The target is an RNA polymerase sigma-70 region 2 domain-containing protein.

Target sequence: MSRFQKNTTRKEAFKEIIDNYSRKLYCFLRKLGIDHEDIDELIQDVFLKLWRTEIFKSAIDLALYHLTAMHAMVFLEKAMVQVNGLTSKELMIIILKDQEEFNLTQIAQIMTSSVDEIRRIFEWACLRSINRIYKISKYGTHA

Starting nanobody, numbered sequentially along the chain: QVQLQESGGGLVQPGGSLRLSCAASGTDGDLAFMGWYRQAPGKERELVASIFGRDFTSYAESVEGRFTISRDNVKNTLYLQMNSLKPEDTAMYYCRDKLTESWGQGTQVTVSS

A model of the two together, with the target as the first chain:
Amino acid sequence: MSRFQKNTTRKEAFKEIIDNYSRKLYCFLRKLGIDHEDIDELIQDVFLKLWRTEIFKSAIDLALYHLTAMHAMVFLEKAMVQVNGLTSKELMIIILKDQEEFNLTQIAQIMTSSVDEIRRIFEWACLRSINRIYKISKYGTHA
Amino acid sequence: QVQLQESGGGLVQPGGSLRLSCAASGTDGDLAFMGWYRQAPGKERELVASIFGRDFTSYAESVEGRFTISRDNVKNTLYLQMNSLKPEDTAMYYCRDKLTESWGQGTQVTVSS
Repeated sequence: MSRFQKNTTRKEAFKEIIDNYSRKLYCFLRKLGIDHEDIDELIQDVFLKLWRTEIFKSAIDLALYHLTAMHAMVFLEKAMVQVNGLTSKELMIIILKDQEEFNLTQIAQIMTSSVDEIRRIFEWACLRSINRIYKISKYGTHA
Repeated sequence: QVQLQESGGGLVQPGGSLRLSCAASGTDGDLAFMGWYRQAPGKERELVASIFGRDFTSYAESVEGRFTISRDNVKNTLYLQMNSLKPEDTAMYYCRDKLTESWGQGTQVTVSS
């Protein structure tokens, strides 16, 4: 049994969540191409939103990634930035799959979408990325 | 509930320094997620600095490099060290517990030009 479960106030439990996840979420937002100044604001908003929901379920990492992805999607869409020819949604799904190592079912929960939709977007984004790599290899180096 | 009391404001010349304190008390006095805000006459209250979790901090662009937020969890006190003060830093400064959404009464900082 965790010692903080016996004597922890709500604030103490929340502080532990912040400490355990802040670096992970920071790195995740950096992989999405978001600058340090904007990350500071996004992370604070995510944790404050988590606090206001007042319910910390067993899948706290999925809840945090959901809130983080939603806030990040708003930012990325307003900036109208595309990375490597990917839409913000495609980039998000690829980073969640390949860098954060979530499976498609978890990504569907994070993105509040069906597994089939997530799979379709992931597969199409992979094909687009492969086509760009093939195009570069054909003109620059042997594939 | 948390009760917050600011102190340390005053009159200072440009280029001077002040250290604000915010004493927290009550059953929810833990300083897990805190901020300093300021309000100049005729302007909206704005966030100046935040501290949360272990020691994660953030600052408004206008004060970065000049102001330092910190806390002492033994004394249950939040601090704002303000260096290189400018006339535009003149404002009422407020401590906030961002989790309980509680405010202090404020302390006046005046930087005379």

All structures and changes in binding here come from computation, not measurement.

## Variant 1: positions 30, 98 and 99

The starting nanobody takes three mutations: aspartate 30 to glutamine in CDR1, and lysine 98 to asparagine and leucine 99 to tryptophan in CDR3. On the target, Asp30 contacts Lys11, Lys98 meets Gln44 and Leu48, and Leu99 lies against Lys11, Phe14 and Trp51.

The variant is a much poorer predicted binder, with no reliable pose. Tryptophan may be too bulky here, but no single mutation can be blamed.

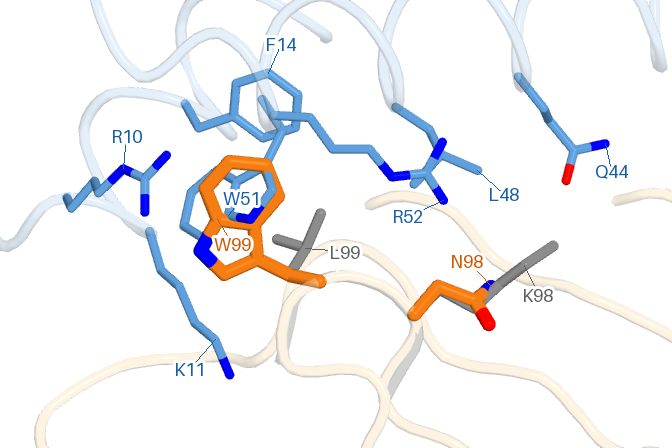
Leucine 99 to tryptophan and lysine 98 to asparagine, overlaid on the earlier pose near target Phe14, Gln44 and Trp51, with old side chains gray, new ones orange and target residues blue. Each close-up shows one of several predicted models, with close polar atoms joined by dashes; the description keeps to bonds found in a majority of the models.

## Variant 2: position 33

Phenylalanine 33 to tyrosine alters a CDR1 ring resting against target Ile18, Gln44 and Leu48.

This is computed to be strongly unfavorable, and the nanobody cannot be placed confidently. The added hydroxyl probably lacks room or a partner on this largely nonpolar patch.

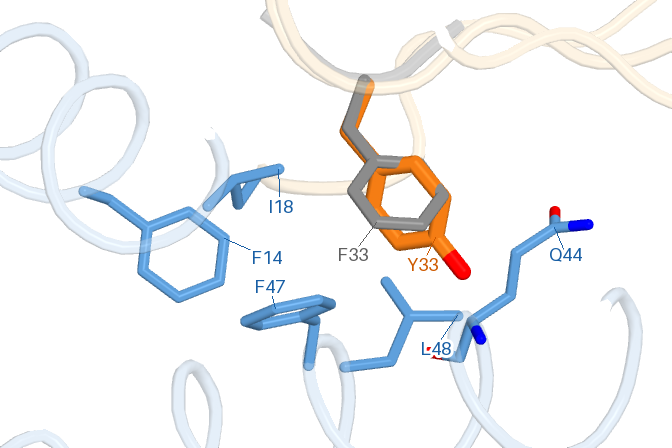
Phenylalanine 33 to tyrosine, overlaid on the earlier pose beside target Ile18, Gln44 and Leu48.

## Variant 3: position 50

In CDR2, serine 50 to phenylalanine replaces a residue that hydrogen-bonds to target Gln44.

A far weaker binder is expected, and the pose becomes uncertain. The ring cannot replace that bond and likely crowds the site.

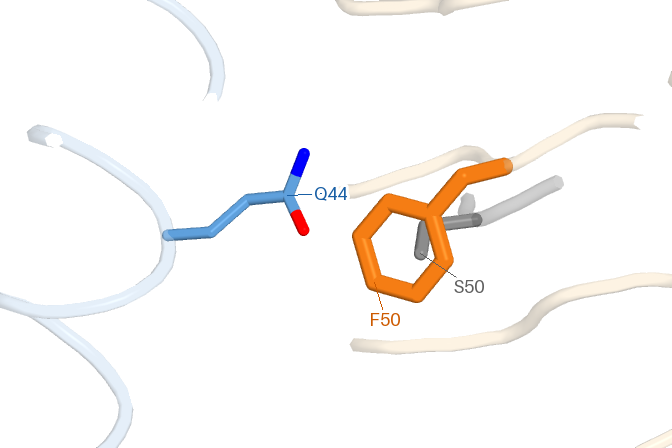
Serine 50 to phenylalanine, with target Gln44.

## Variant 4: position 30

Aspartate 30 to asparagine neutralizes a binder residue that makes a backbone hydrogen bond with target Lys11 and sits near the like-charged Glu12.

The mutation is computed to be highly unfavorable, leaving no dependable complex. Attraction to the target's nearby lysines may outweigh repulsion from its Glu12.

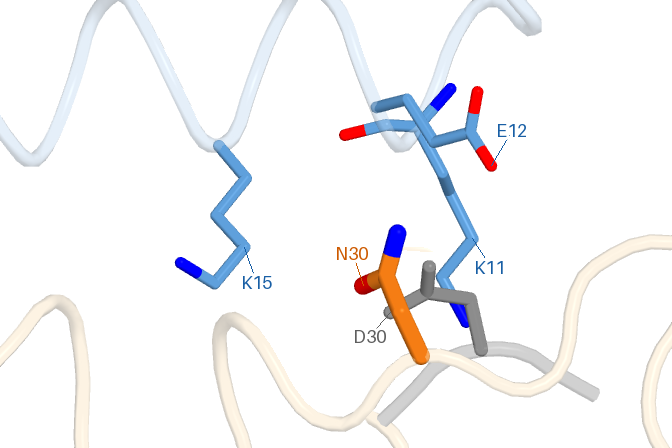
Aspartate 30 to asparagine, with target Lys11, Glu12 and Lys15.

## Variant 5: positions 33, 50 and 100

This variant combines phenylalanine 33 to arginine, serine 50 to threonine and threonine 100 to isoleucine. Phe33 covers target Ile18 and Leu48, Ser50 bonds to target Gln44, and Thr100 in CDR3 only grazes target Lys11.

The result is a far poorer predicted binder with an unresolved pose. Burying arginine's charge could be costly, though the three effects are entangled.

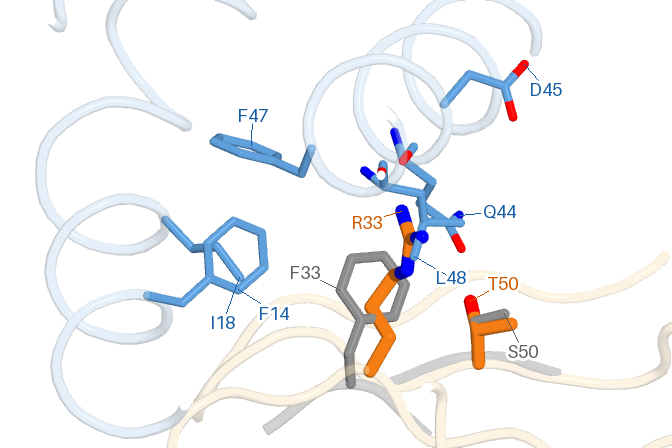
Phenylalanine 33 to arginine and serine 50 to threonine, overlaid on the earlier pose near target Ile18, Gln44 and Leu48.

## Variant 6: position 50

Serine 50 to threonine now comes alone, at the binder's hydrogen bond to target Gln44.

It is computed to be favorable and becomes the current lead. Thr50 keeps the bond and also presses against Gln44, probably helped by its extra methyl group. Variant 5's loss therefore seems to involve its other mutations.

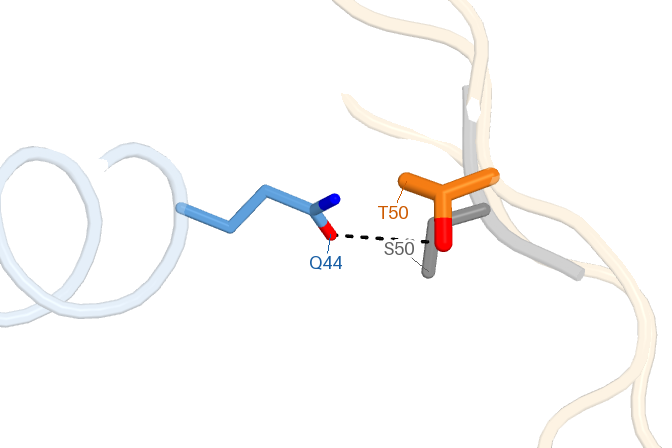
Serine 50 to threonine, with target Gln44.

## Variant 7: position 32

Alanine 32 to glutamate lengthens a CDR1 residue that only brushes target Lys11 and Lys15.

The variant is expected to be a much weaker binder, and no convincing pose emerges. Despite the nearby positive charges, there may be too little space for glutamate.

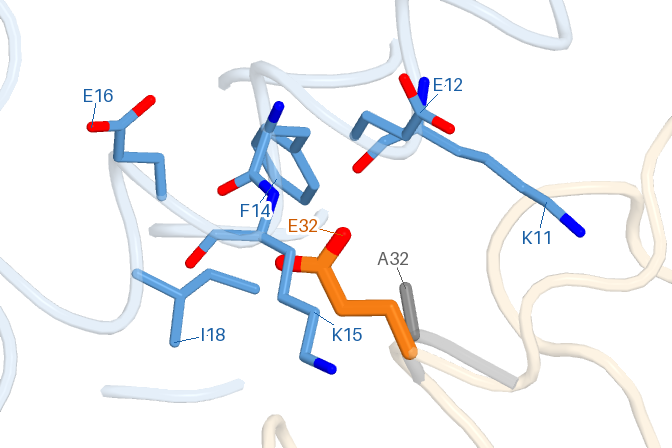
Alanine 32 to glutamate, overlaid on the earlier pose near target Lys11 and Lys15.

## Variant 8: positions 28, 29 and 99

The mutations are aspartate 28 to phenylalanine and glycine 29 to glutamate in CDR1, plus leucine 99 to glutamate. Asp28 contacts target Asn7 and Lys11, Gly29 has no steady partner, and Leu99 meets target Lys11, Phe14 and Trp51.

Together they are computed to be very unfavorable, with no settled pose. A carboxylate against the target's aromatic rings is one plausible cause.

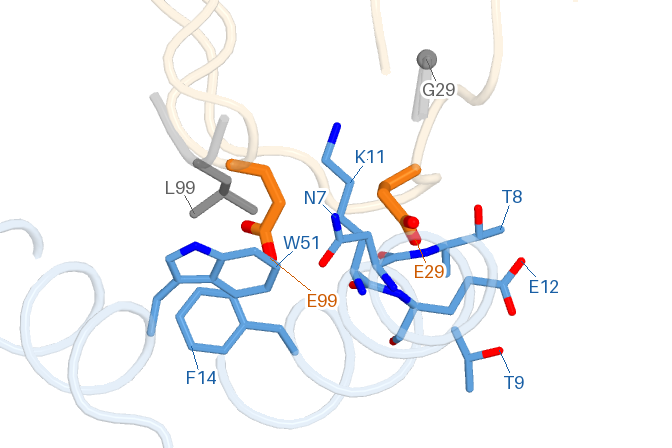
Leucine 99 to glutamate and glycine 29 to glutamate, overlaid on the earlier pose near target Lys11, Phe14 and Trp51.

## Variant 9: position 58

Serine 58 to proline changes a CDR2 residue that touches target Asp40 and hydrogen-bonds to target Gln44.

This is a better predicted binder and takes over as the current lead. The pose shifts, and Pro58 trades serine's contacts for target Tyr26. Binder Asp30 leaves target Lys11 and Glu12 for a salt bridge with Lys15, while binder Phe33 and Leu47 reach target Phe47 and His36, respectively. Proline suits aromatic surfaces, but the gain may reflect the whole rearrangement.

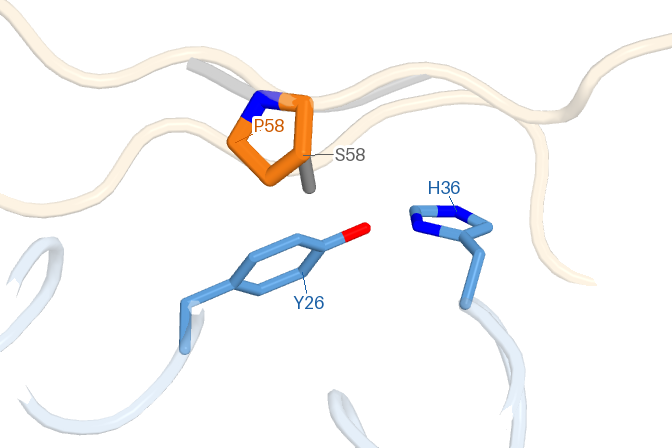
Serine 58 to proline, with the old binder overlaid on the new pose beside target Tyr26 and His36.

## Variant 10: positions 30, 53 and 96

Aspartate 30 to tyrosine joins glycine 53 to leucine in CDR2 and arginine 96 to isoleucine in CDR3. On the target, Asp30 pairs with Lys15, Gly53 skims Ile18 and Asp19, and Arg96 just reaches Gln44.

The combination is expected to be a far weaker binder and cannot be positioned reliably. Losing the salt bridge or crowding the glycine site could each contribute.

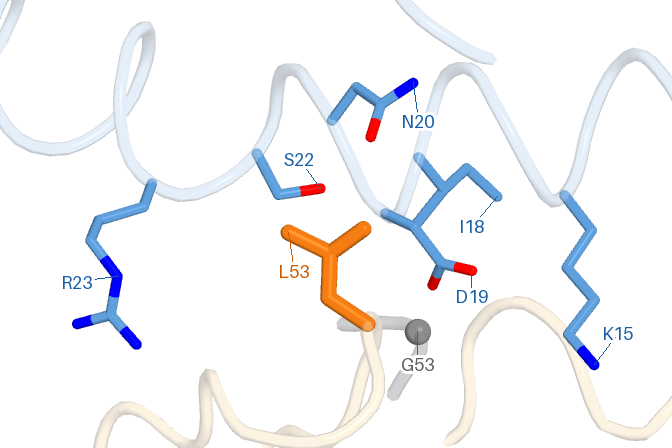
Glycine 53 to leucine, overlaid on the earlier pose near target Ile18 and Asp19.

## Variant 11: positions 55, 96 and 99

Next come aspartate 55 to alanine in CDR2, arginine 96 to histidine and leucine 99 to aspartate. Asp55 and Arg96 lightly touch target Arg23 and Gln44, respectively, while Leu99 nestles against target Phe14 and Trp51.

A much poorer predicted binder results, without a trustworthy pose. As in variant 8, an acid faces aromatic rings, a likely mismatch that neither variant isolates.

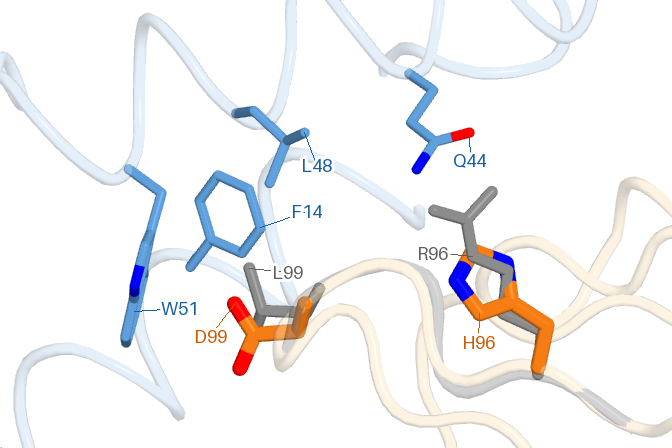
Leucine 99 to aspartate and arginine 96 to histidine, overlaid on the earlier pose near target Phe14, Gln44 and Trp51.

## Variant 12: positions 29, 50 and 55

Here the binder receives glycine 29 to arginine, threonine 50 to isoleucine and aspartate 55 to phenylalanine. Thr50 now hydrogen-bonds to target Asp40, while Gly29 and Asp55 make marginal contact with target Lys11 and Arg23, respectively.

The set is computed to be strongly unfavorable, and its placement is uncertain. Isoleucine's lack of a hydroxyl may matter, as may either accompanying mutation.

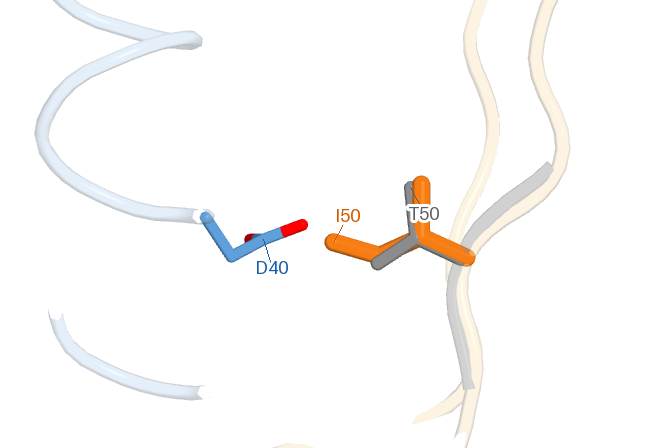
Threonine 50 to isoleucine, overlaid on the earlier pose beside target Asp40.

## Variant 13: positions 33, 98 and 99

This variant carries phenylalanine 33 to isoleucine, lysine 98 to proline and leucine 99 to isoleucine. On the target, Phe33 touches Gln44 and Phe47, Lys98 forms a salt bridge with Asp40 and a backbone hydrogen bond with Gln44, and Leu99 contacts Phe14 and Trp51.

It is expected to be a stronger binder, so all three carry forward in the current lead. Ile33 meets target Ile18 and Phe47, and Ile99 adds target Phe47 and Leu48 to leucine's partners. Pro98 still rests on target Gln44 but loses both polar bonds. Binder Tyr37 gains hydrogen bonds to target Glu41 and Gln44, Thr50 regains its bond to Gln44, and binder Leu47 leaves target His36 and Glu37. Better nonpolar fit and the new bonds may offset these losses, although no mutation earns individual credit.

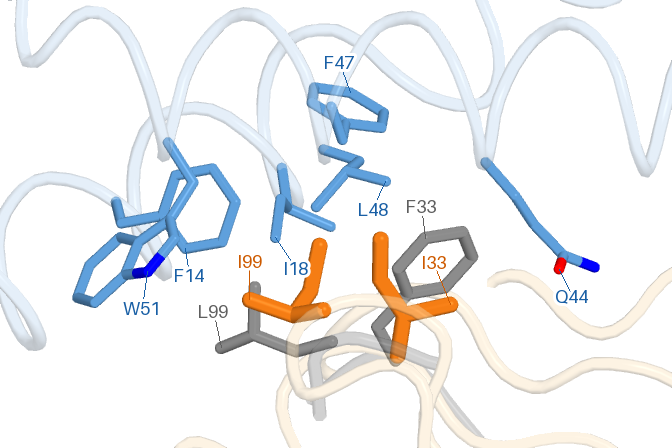
Leucine 99 to isoleucine and phenylalanine 33 to isoleucine, with target Phe14, Ile18, Phe47, Leu48 and Trp51.

## Variant 14: position 50

Threonine 50 to asparagine replaces the binder residue that hydrogen-bonds to both target Asp40 and Gln44.

This gives a far poorer predicted binder with no credible pose. Polarity alone seems insufficient, since the longer amide probably cannot reproduce the hydroxyl's geometry.

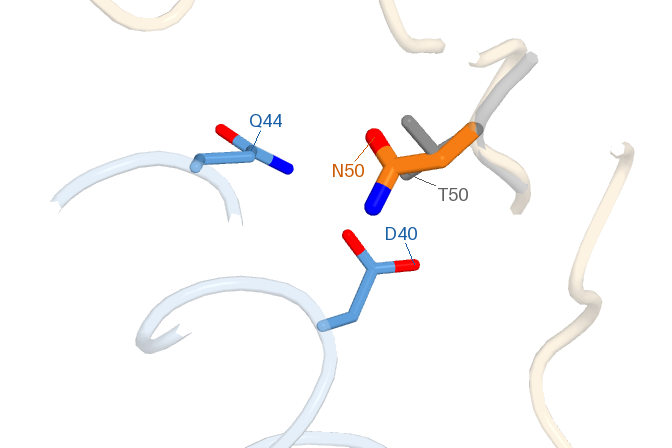
Threonine 50 to asparagine, overlaid on the earlier pose beside target Asp40 and Gln44.

## Variant 15: position 52

Phenylalanine 52 to leucine changes a CDR2 residue lying among target Ser22, Asp40, Ile43, Gln44 and Phe47.

A much weaker binder is expected. Leu52 retains packing only with target Ile43 and makes a backbone hydrogen bond with Ser22. Binder Asp55 gains a backbone bond with target Arg23, but the Tyr37 bond to target Glu41 and the Thr50 bond to target Gln44 disappear. Leucine likely underfills the site, loosening nearby contacts.

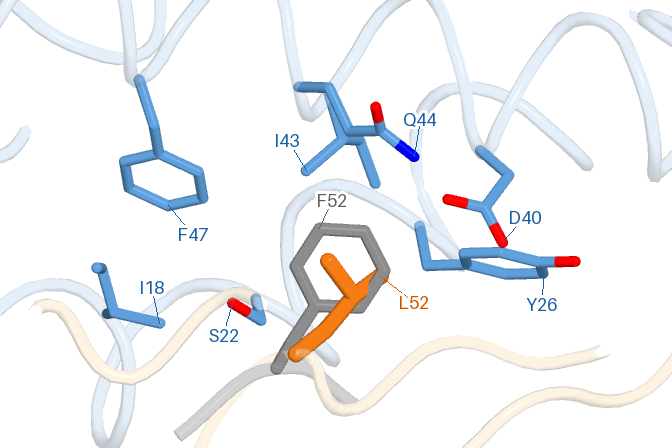
Phenylalanine 52 to leucine, with target Ser22, Asp40, Ile43, Gln44 and Phe47.

## The design and its target

Variant 13 is the best overall and a far better predicted binder than the start, with a confidently modelled interface. Its mutations give it Ile33, Thr50, Pro58, Pro98 and Ile99.

Final sequence: QVQLQESGGGLVQPGGSLRLSCAASGTDGDLAIMGWYRQAPGKERELVATIFGRDFTPYAESVEGRFTISRDNVKNTLYLQMNSLKPEDTAMYYCRDPITESWGQGTQVTVSS

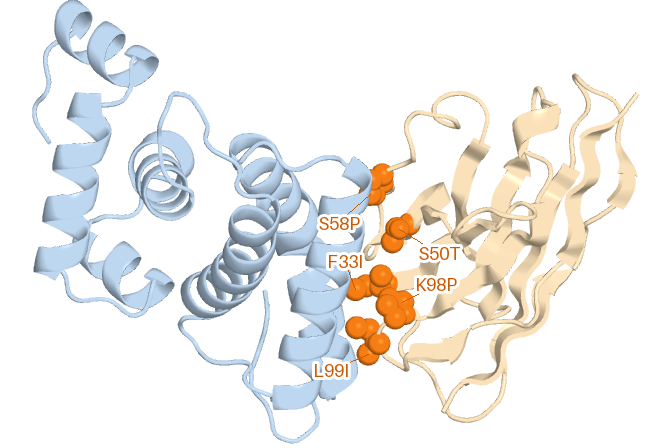
The final complex, with the target pale blue, the binder pale orange and side chains that differ from the start as orange spheres.

The predictions favor nonpolar cover for the target's helical patch of Phe14, Ile18, Ile43, Phe47, Leu48 and Trp51. That means an aromatic ring at binder position 52 and aliphatic side chains at 33 and 99, where isoleucines succeed together with Pro98. They also favor a small hydroxyl residue at 50, preferably threonine, facing target Asp40 and Gln44, proline at 58 against target Tyr26, and an acid at 30 near target Lys15. Binder Tyr37, Arg54, Phe56 and Glu101 add contacts with target Glu41, Asp19, Tyr26 and Arg52, respectively, but remain untested.

The predictions argue against tyrosine at binder position 33, glutamate at 32, asparagine at 30, phenylalanine or asparagine at 50, and leucine at 52. Charges at 33 or 99 also look unfavorable, though that evidence comes only from combined mutations.